# Mutating a minibinder against a DUF427 domain-containing protein

The starting design is a 91-residue minibinder with three helices and two strands, modelled with its first strand paired along a strand of the target, a DUF427 domain-containing protein. All structures and binding effects here are inferred by computation, not observed.

Target sequence: MSVSSTPSIKRQPESVWDYPRPPTLVPTTAHLRVVHVSPDQSGQQLVIADTRNGLRVLETSHPPTYYFPPGDVQMCFLEDNPKTTFCEWKGHANYYDLIHPSSKDVSKAVAWTYKNPTPSNTALANHISFYAGGQLRCFVDDEEVVAQEGNFYGGWKTSEISGGEKGIKGGVGYDGMVIDQYSATSL

Starting design: QPVFTPAQRARARAVAEQLALDPARLAEVRARLDAVEAAVREGVDEVAMSSDDAPIGIEIQGPGSIEENLEPVRREREILERGVRLARERQ

Backbone model:
Amino acid sequence: MSVSSTPSIKRQPESVWDYPRPPTLVPTTAHLRVVHVSPDQSGQQLVIADTRNGLRVLETSHPPTYYFPPGDVQMCFLEDNPKTTFCEWKGHANYYDLIHPSSKDVSKAVAWTYKNPTPSNTALANHISFYAGGQLRCFVDDEEVVAQEGNFYGGWKTSEISGGEKGIKGGVGYDGMVIDQYSATSL
Amino acid sequence: QPVFTPAQRARARAVAEQLALDPARLAEVRARLDAVEAAVREGVDEVAMSSDDAPIGIEIQGPGSIEENLEPVRREREILERGVRLARERQ
């Protein structure tokens, strides 16, 4: 039986429950791509981002998130969105809309960046990450990713990533209590 | 009204017990809670605190007033401080 890996890629199985605590930022040479696919009958494709010099965030219970150097992103198709979020580990994120250059179709808040990340994550500064799904098809080493469920986190699931018995955060059957405007009872 | 599972409650207690024995780590967790509270008061749209040291964790998504969004932060702090106090009283 032939090994299915390409010459540059062999991805070993990973469980999200083996990912480090605290979350860890690591470089990756994986071939990362984000492609916009038009909904019309043409199925036109527009490459939004393409890199082999990305960053990978590993966090327990989450599929990895991937970050592109801004030089490898078509930044001219991105427009600031007023959405902001806060992650205690990474800092404040700013969001972008994707504006298709021809049709002017808008994909709202599909990408984000940390312009001033926390001191432990300075390498993350100005890198761009994307939600997979909708009109954005995202790839790791030519494998199309499946978006992390739950619409809150932007993890990229690929075939080597598993959630084990506990599942992946945001998925069906995972504890959703934290997502619904957290309201803890006394312990 | 949200209800935590027995496993979640046991985990939160264990986290607080470990933090009661580690003043530096406890101070770090308290500082993270302060940063999350500040972000909520600034009106950011979503907030997460997903820390190995947090008893439950905080994820705020969707619309809500600042006061509504502060409730998870206050609850997390209450769980932490109660758990640490109880762990120290058992020593």

Binder D45, E46 and A48 make backbone hydrogen bonds with target T84, F86 and E88, while binder A35, V36, A39 and V47 gather around target F86. On the binder's second strand, E59 meets target F152, Y153 and K169. Salt bridges also join binder R32, E46 and D52 to target E88, K83 and R21, respectively.

All mutations are in the binder. Each mutant is built on and compared with the template, the best design so far.

## E59W

E59W gives a large predicted loss. The template's glutamate lies against target F152, Y153 and I179, hydrogen-bonds to Y153 and forms a salt bridge with K169. The mutant cannot be placed reliably, plausibly because a bulky, neutral indole cannot reproduce the carboxylate's polar pairings.

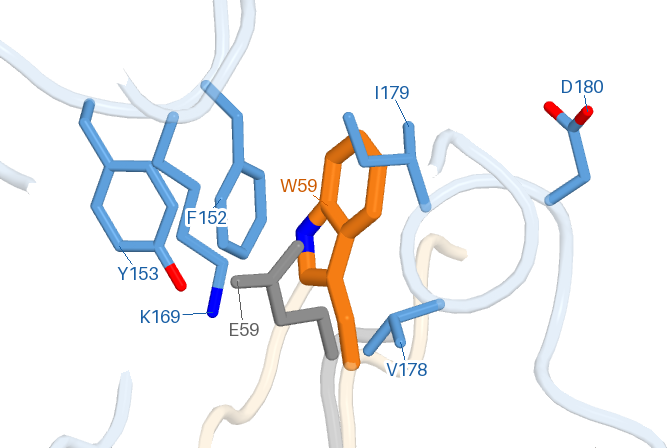
E59W laid onto the template's pose, with the old side chain in gray, the new one in orange and target residues, including F152, Y153 and K169, in blue. Here and below, any dashes link polar atoms that lie close in one sampled model; a bond that most other predictions lack is treated as absent in the text.

## E46S and E59I

Together, E46S and E59I are far inferior by the score. These strand glutamates pair with target K83 and K169, respectively, and without them no dependable pose emerges. Losing the salt bridges is a likely cause, though the mutations' shares cannot be separated.

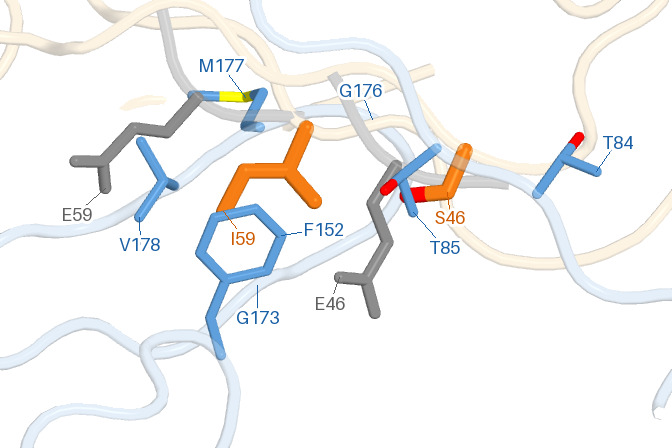
E46S and E59I, with target residues including T84, T85, F152 and M177.

## E42Q

E42Q brings a predicted loss. In helix 2, E42 hydrogen-bonds to target H92; with glutamine, the binder's placement becomes uncertain. The side chains are similar in size, which suggests that the histidine prefers a charged acceptor.

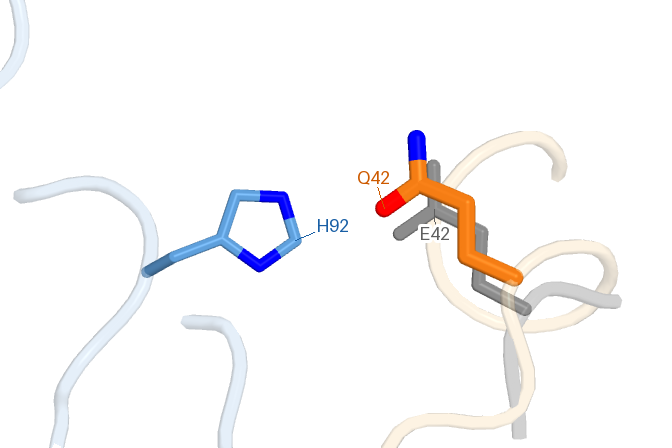
E42Q beside target H92.

## A12N and V47S

The mutant carrying A12N and V47S shows a large predicted loss. A12, in helix 1, has no lasting target contact, whereas V47, in strand 1, rests on target F86. The mutant has no trustworthy pose. Serine may strip nonpolar cover from the ring, but asparagine could also unsettle helix 1.

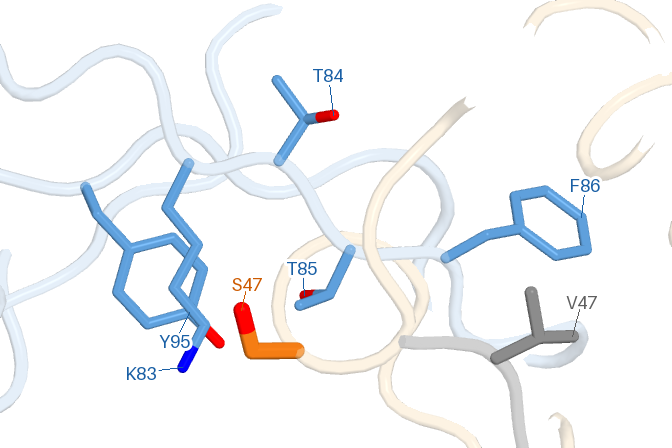
V47S laid onto the template's pose, with target K83 to F86 and Y95.

## V44M

By the score, V44M is inferior. V44, in the loop before strand 1, fits against target T84 and T85, and the mutant's position is unresolved. A long, flexible methionine may suit this spot less well than a compact, branched valine.

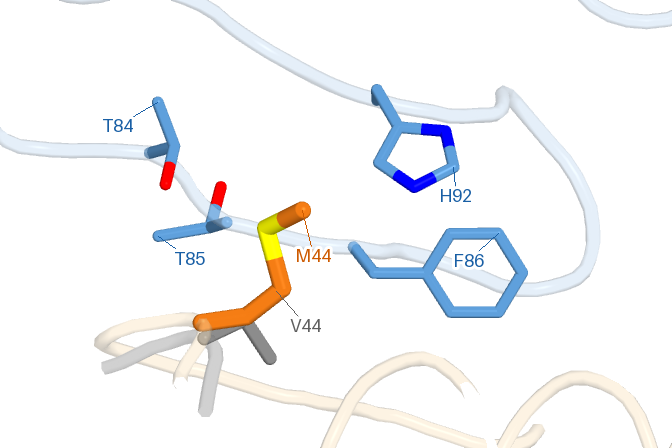
V44M with target T84, T85, F86 and H92.

## A48R and D52N

A48R with D52N produces a large predicted gain and becomes the template. In strand 1, R48 keeps alanine's backbone bonds to target F86 and E88 and its contact with F152, and also reaches Y153. In the following loop, N52 exchanges aspartate's salt bridge to target R21 for a hydrogen bond from its backbone, and adds one to the backbone of target T60. Binder R32 also settles against target E88. Wider aromatic contact and the new hydrogen bonding could both contribute.

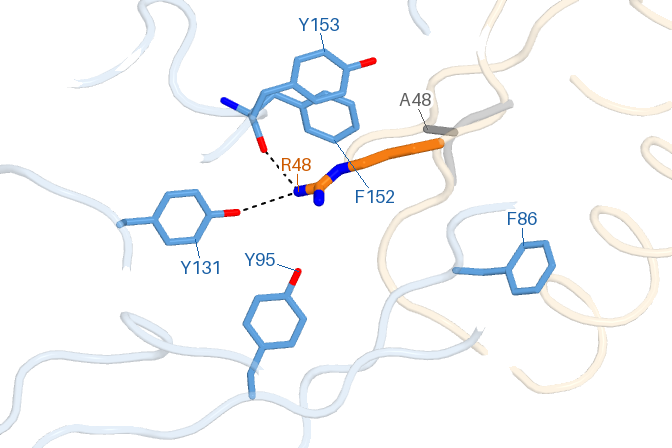
A48R among target F86, Y95, Y131, F152 and Y153.

## E59K and E68R

Combining E59K and E68R leads to a predicted loss. K59 retains only the contact with target F152, giving up the bonds to Y153, K169 and the Y182 backbone. In helix 3, E68 just grazes target A184, and R68 finds no regular partner. Binder R48 also loses its backbone bond to target E88. Charge reversal near K169 seems the likelier cause.

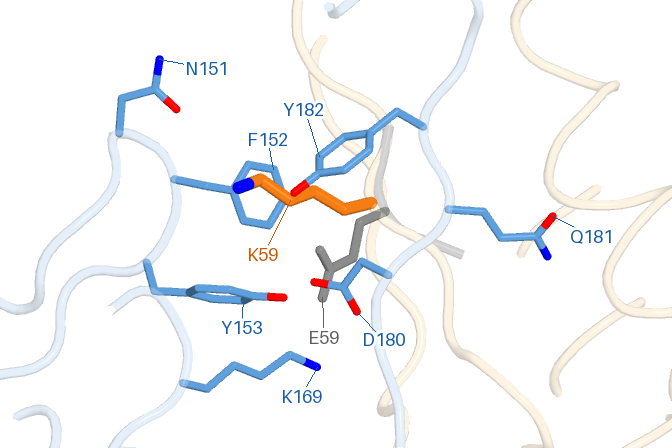
E59K with target residues including F152, Y153, K169 and Y182.

## A12I and R32K

A12I plus R32K is superior by the score, and both are carried forward. In helix 2, K32 still touches target E88 but lacks arginine's salt bridge to it and contact with W89. Position 12 has no consistent target contact before or after. The contacts do not explain the gain.

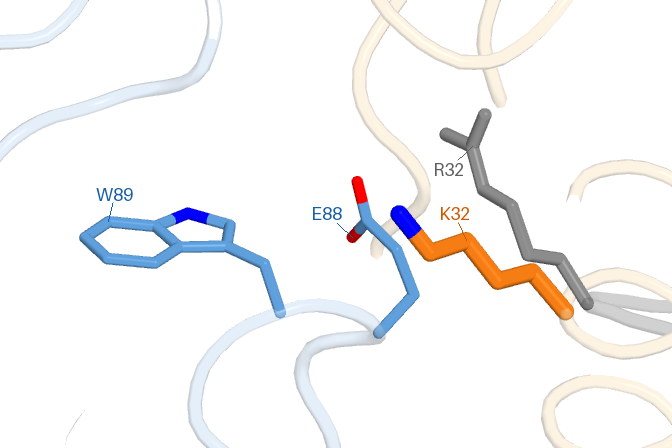
R32K beside target E88 and W89.

## E46Q

E46Q causes a large predicted loss. Glutamine preserves the contacts with target T85 and F152 and the backbone bond to F86, but the salt bridge and packing with K83 disappear, and the binder shifts. Since the shape hardly changes, the negative charge appears to be what matters.

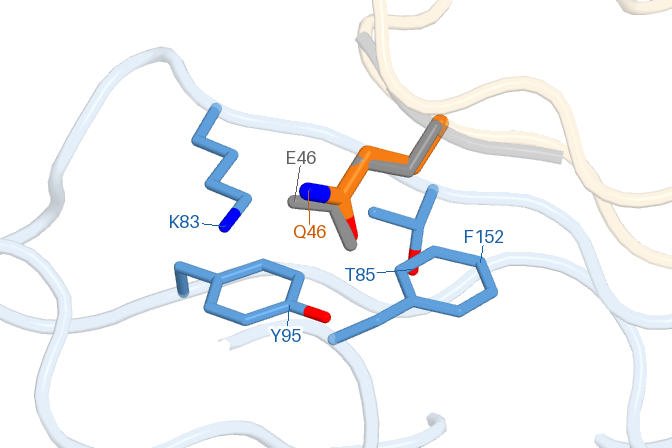
E46Q with target K83, T85, Y95 and F152.

## I12S

The I12S mutant is inferior by the score. Neither side chain holds a steady contact with the target, yet the pose moves. Isoleucine may help indirectly, perhaps by steadying helix 1 better than a small polar residue can.

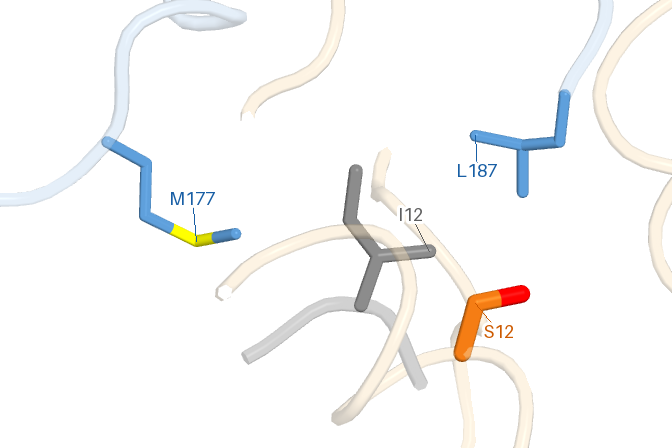
I12S with target M177 and L187.

## K32R and D53E

For K32R with D53E, the result is a predicted loss. R32 regains contact with target W89, though not the salt bridge to E88. Loop residue 53 trades an awkward closeness to the negative E88 for contact with target P22. Both changes look harmless, so the contacts leave this result unexplained.

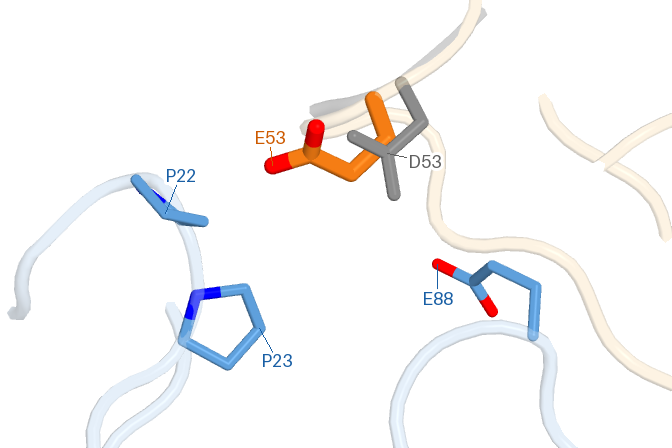
D53E with target P22, P23 and E88.

## N52E

N52E scores as inferior to the template. Asparagine both touches and hydrogen-bonds to target R21; glutamate only touches it, and the binder moves. No salt bridge forms despite the opposite charges, suggesting that length and hydrogen-bond geometry count for more here.

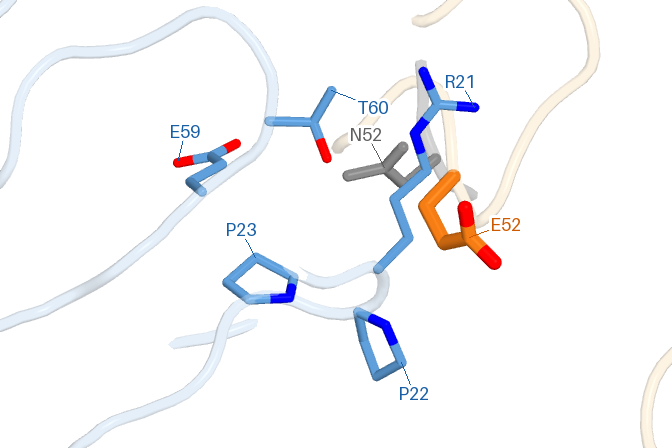
N52E among target R21, P22, P23, E59 and T60.

## Q1I and K32Q

Q1I and K32Q together yield a predicted loss. The N-terminal residue has no stable partner in either form, and Q32 lies against target E88 as lysine does, although the pose changes. Removing a positive charge beside E88 may be the cost, but this pair does not isolate it.

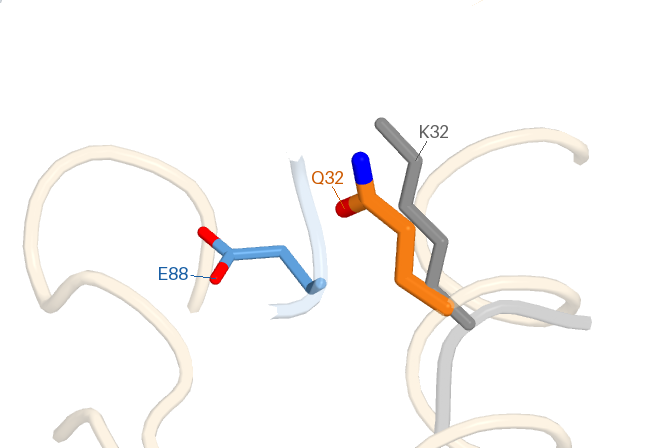
K32Q beside target E88.

## R48Q and G62R

With R48Q and G62R, the design is inferior by the score. In this template, R48 forms a salt bridge with the target's own E59 and lies across target C87, F152 and Y153. Q48 gains a backbone bond to target E88 but loses the salt bridge and F152. Loop position 62 makes no persistent contact either way, so the loss of arginine's charge and reach is the more probable reason.

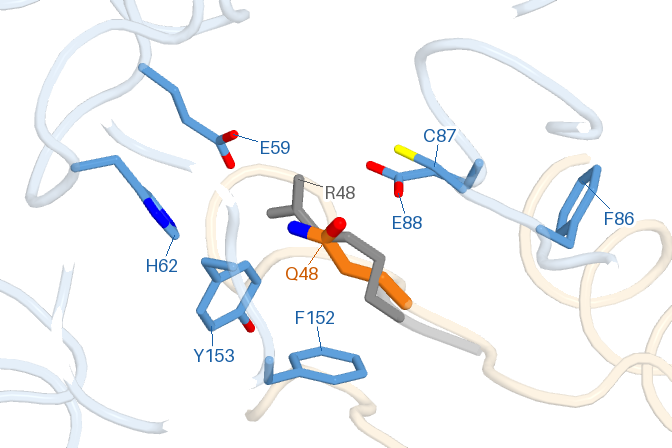
R48Q with target residues including E59, C87, F152 and Y153.

## I56V

I56V gives a predicted gain and joins the template. In the loop before strand 2, isoleucine touches only target M177, while valine meets M177, V178 and I179. Elsewhere, binder N52 gains a hydrogen bond to target T60, D53 touches target E88, and the Q61 backbone bonds to target Q181. The smaller side chain may let the target's C-terminal loop lie closer.

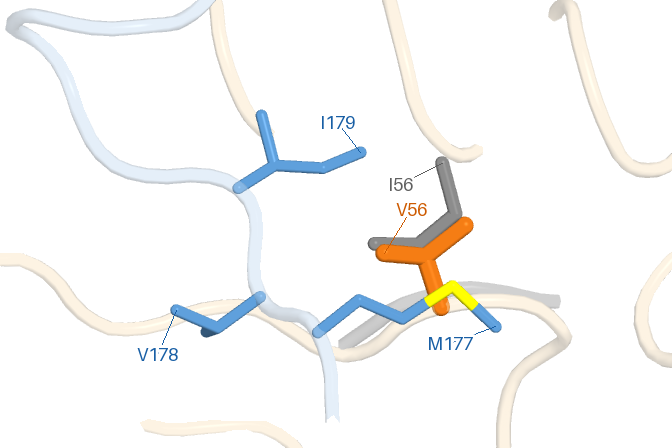
I56V with target M177, V178 and I179.

## E59Y and P72W

E59Y paired with P72W is far inferior by the score. Y59 stays against target F152 and Y153 but forfeits the bonds to Y153, K169 and the I179 backbone. P72, in helix 3, nestles among target I179, D180, Q181 and A184, whereas W72 holds none of them. The binder shifts, its P2 leaving target S183 and its Q8 and I12 leaving target M177. Either mutation could be dislodging the target's C-terminal loop.

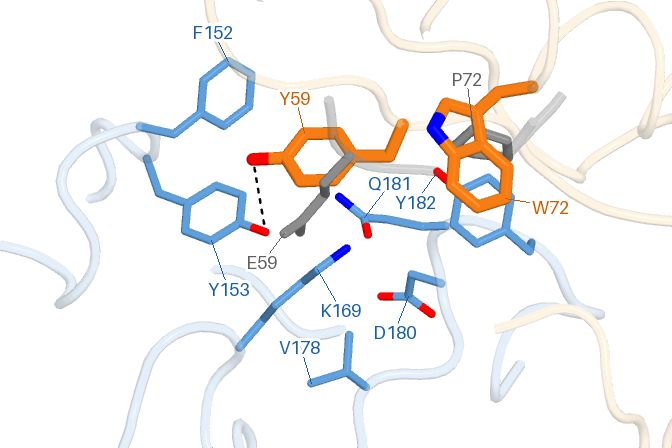
E59Y and P72W with target residues including F152, Y153, K169, D180 and Q181.

## V47F and I79L

V47F with I79L results in a large predicted loss. V47 sits on target F86, while I79, in helix 3, only brushes target I179. The mutant cannot be positioned with confidence. Crowding at F86 is a reasonable guess, though leucine might also disturb the binder's own packing.

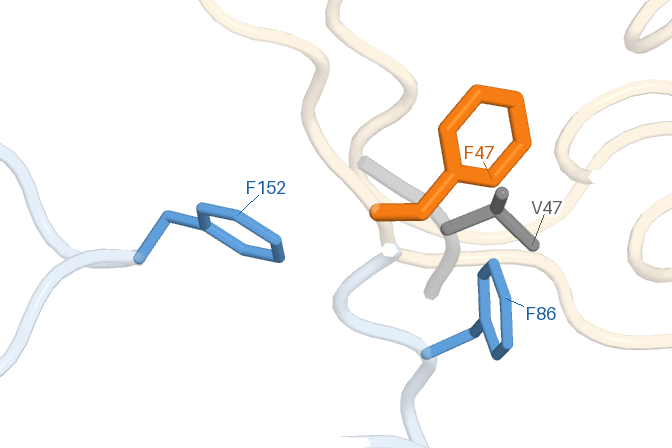
V47F with target F86 and F152.

## The design with A12I, R32K, A48R, D52N and I56V

The best design carries these five mutations. It is far superior to the start by the score, and its interface is predicted with confidence.

Final sequence: QPVFTPAQRARIRAVAEQLALDPARLAEVRAKLDAVEAAVREGVDEVRMSSNDAPVGIEIQGPGSIEENLEPVRREREILERGVRLARERQ

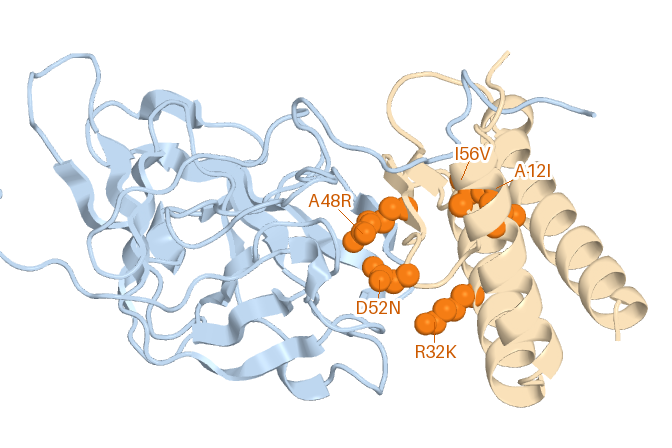
The whole final complex, with the target in pale blue, the binder in pale orange and the side chains that differ from the start as orange spheres.

## What the target wants from a binder

The predictions favor a binder that pairs its backbone with target T84 and F86 and surrounds the F86 ring with compact nonpolar side chains, as A35, V36, A39 and V47 do. They favor glutamate at binder positions 46 and 59, facing target K83 and the Y153/K169 pair; a single mutation at either gives a large predicted loss. Binder E42 beside target H92, and V44 against target T84 and T85, are also worth keeping.

The largest predicted gain comes jointly from arginine at 48, which spans target F152 and Y153 and reaches target E59, and asparagine at 52, which hydrogen-bonds to target R21 and T60. Along the target's M177 to A184 loop, the models favor valine at 56, alongside proline at 72 and isoleucine at 12, which touches M177 in the final complex. Lysine at 32 is preferred, though only on evidence from paired mutations.

The predictions argue against neutralizing or reversing the interface glutamates and against lengthening the side chains at 44 or 52. Less directly, they also disfavor serine or phenylalanine at 47 and tryptophan at 72.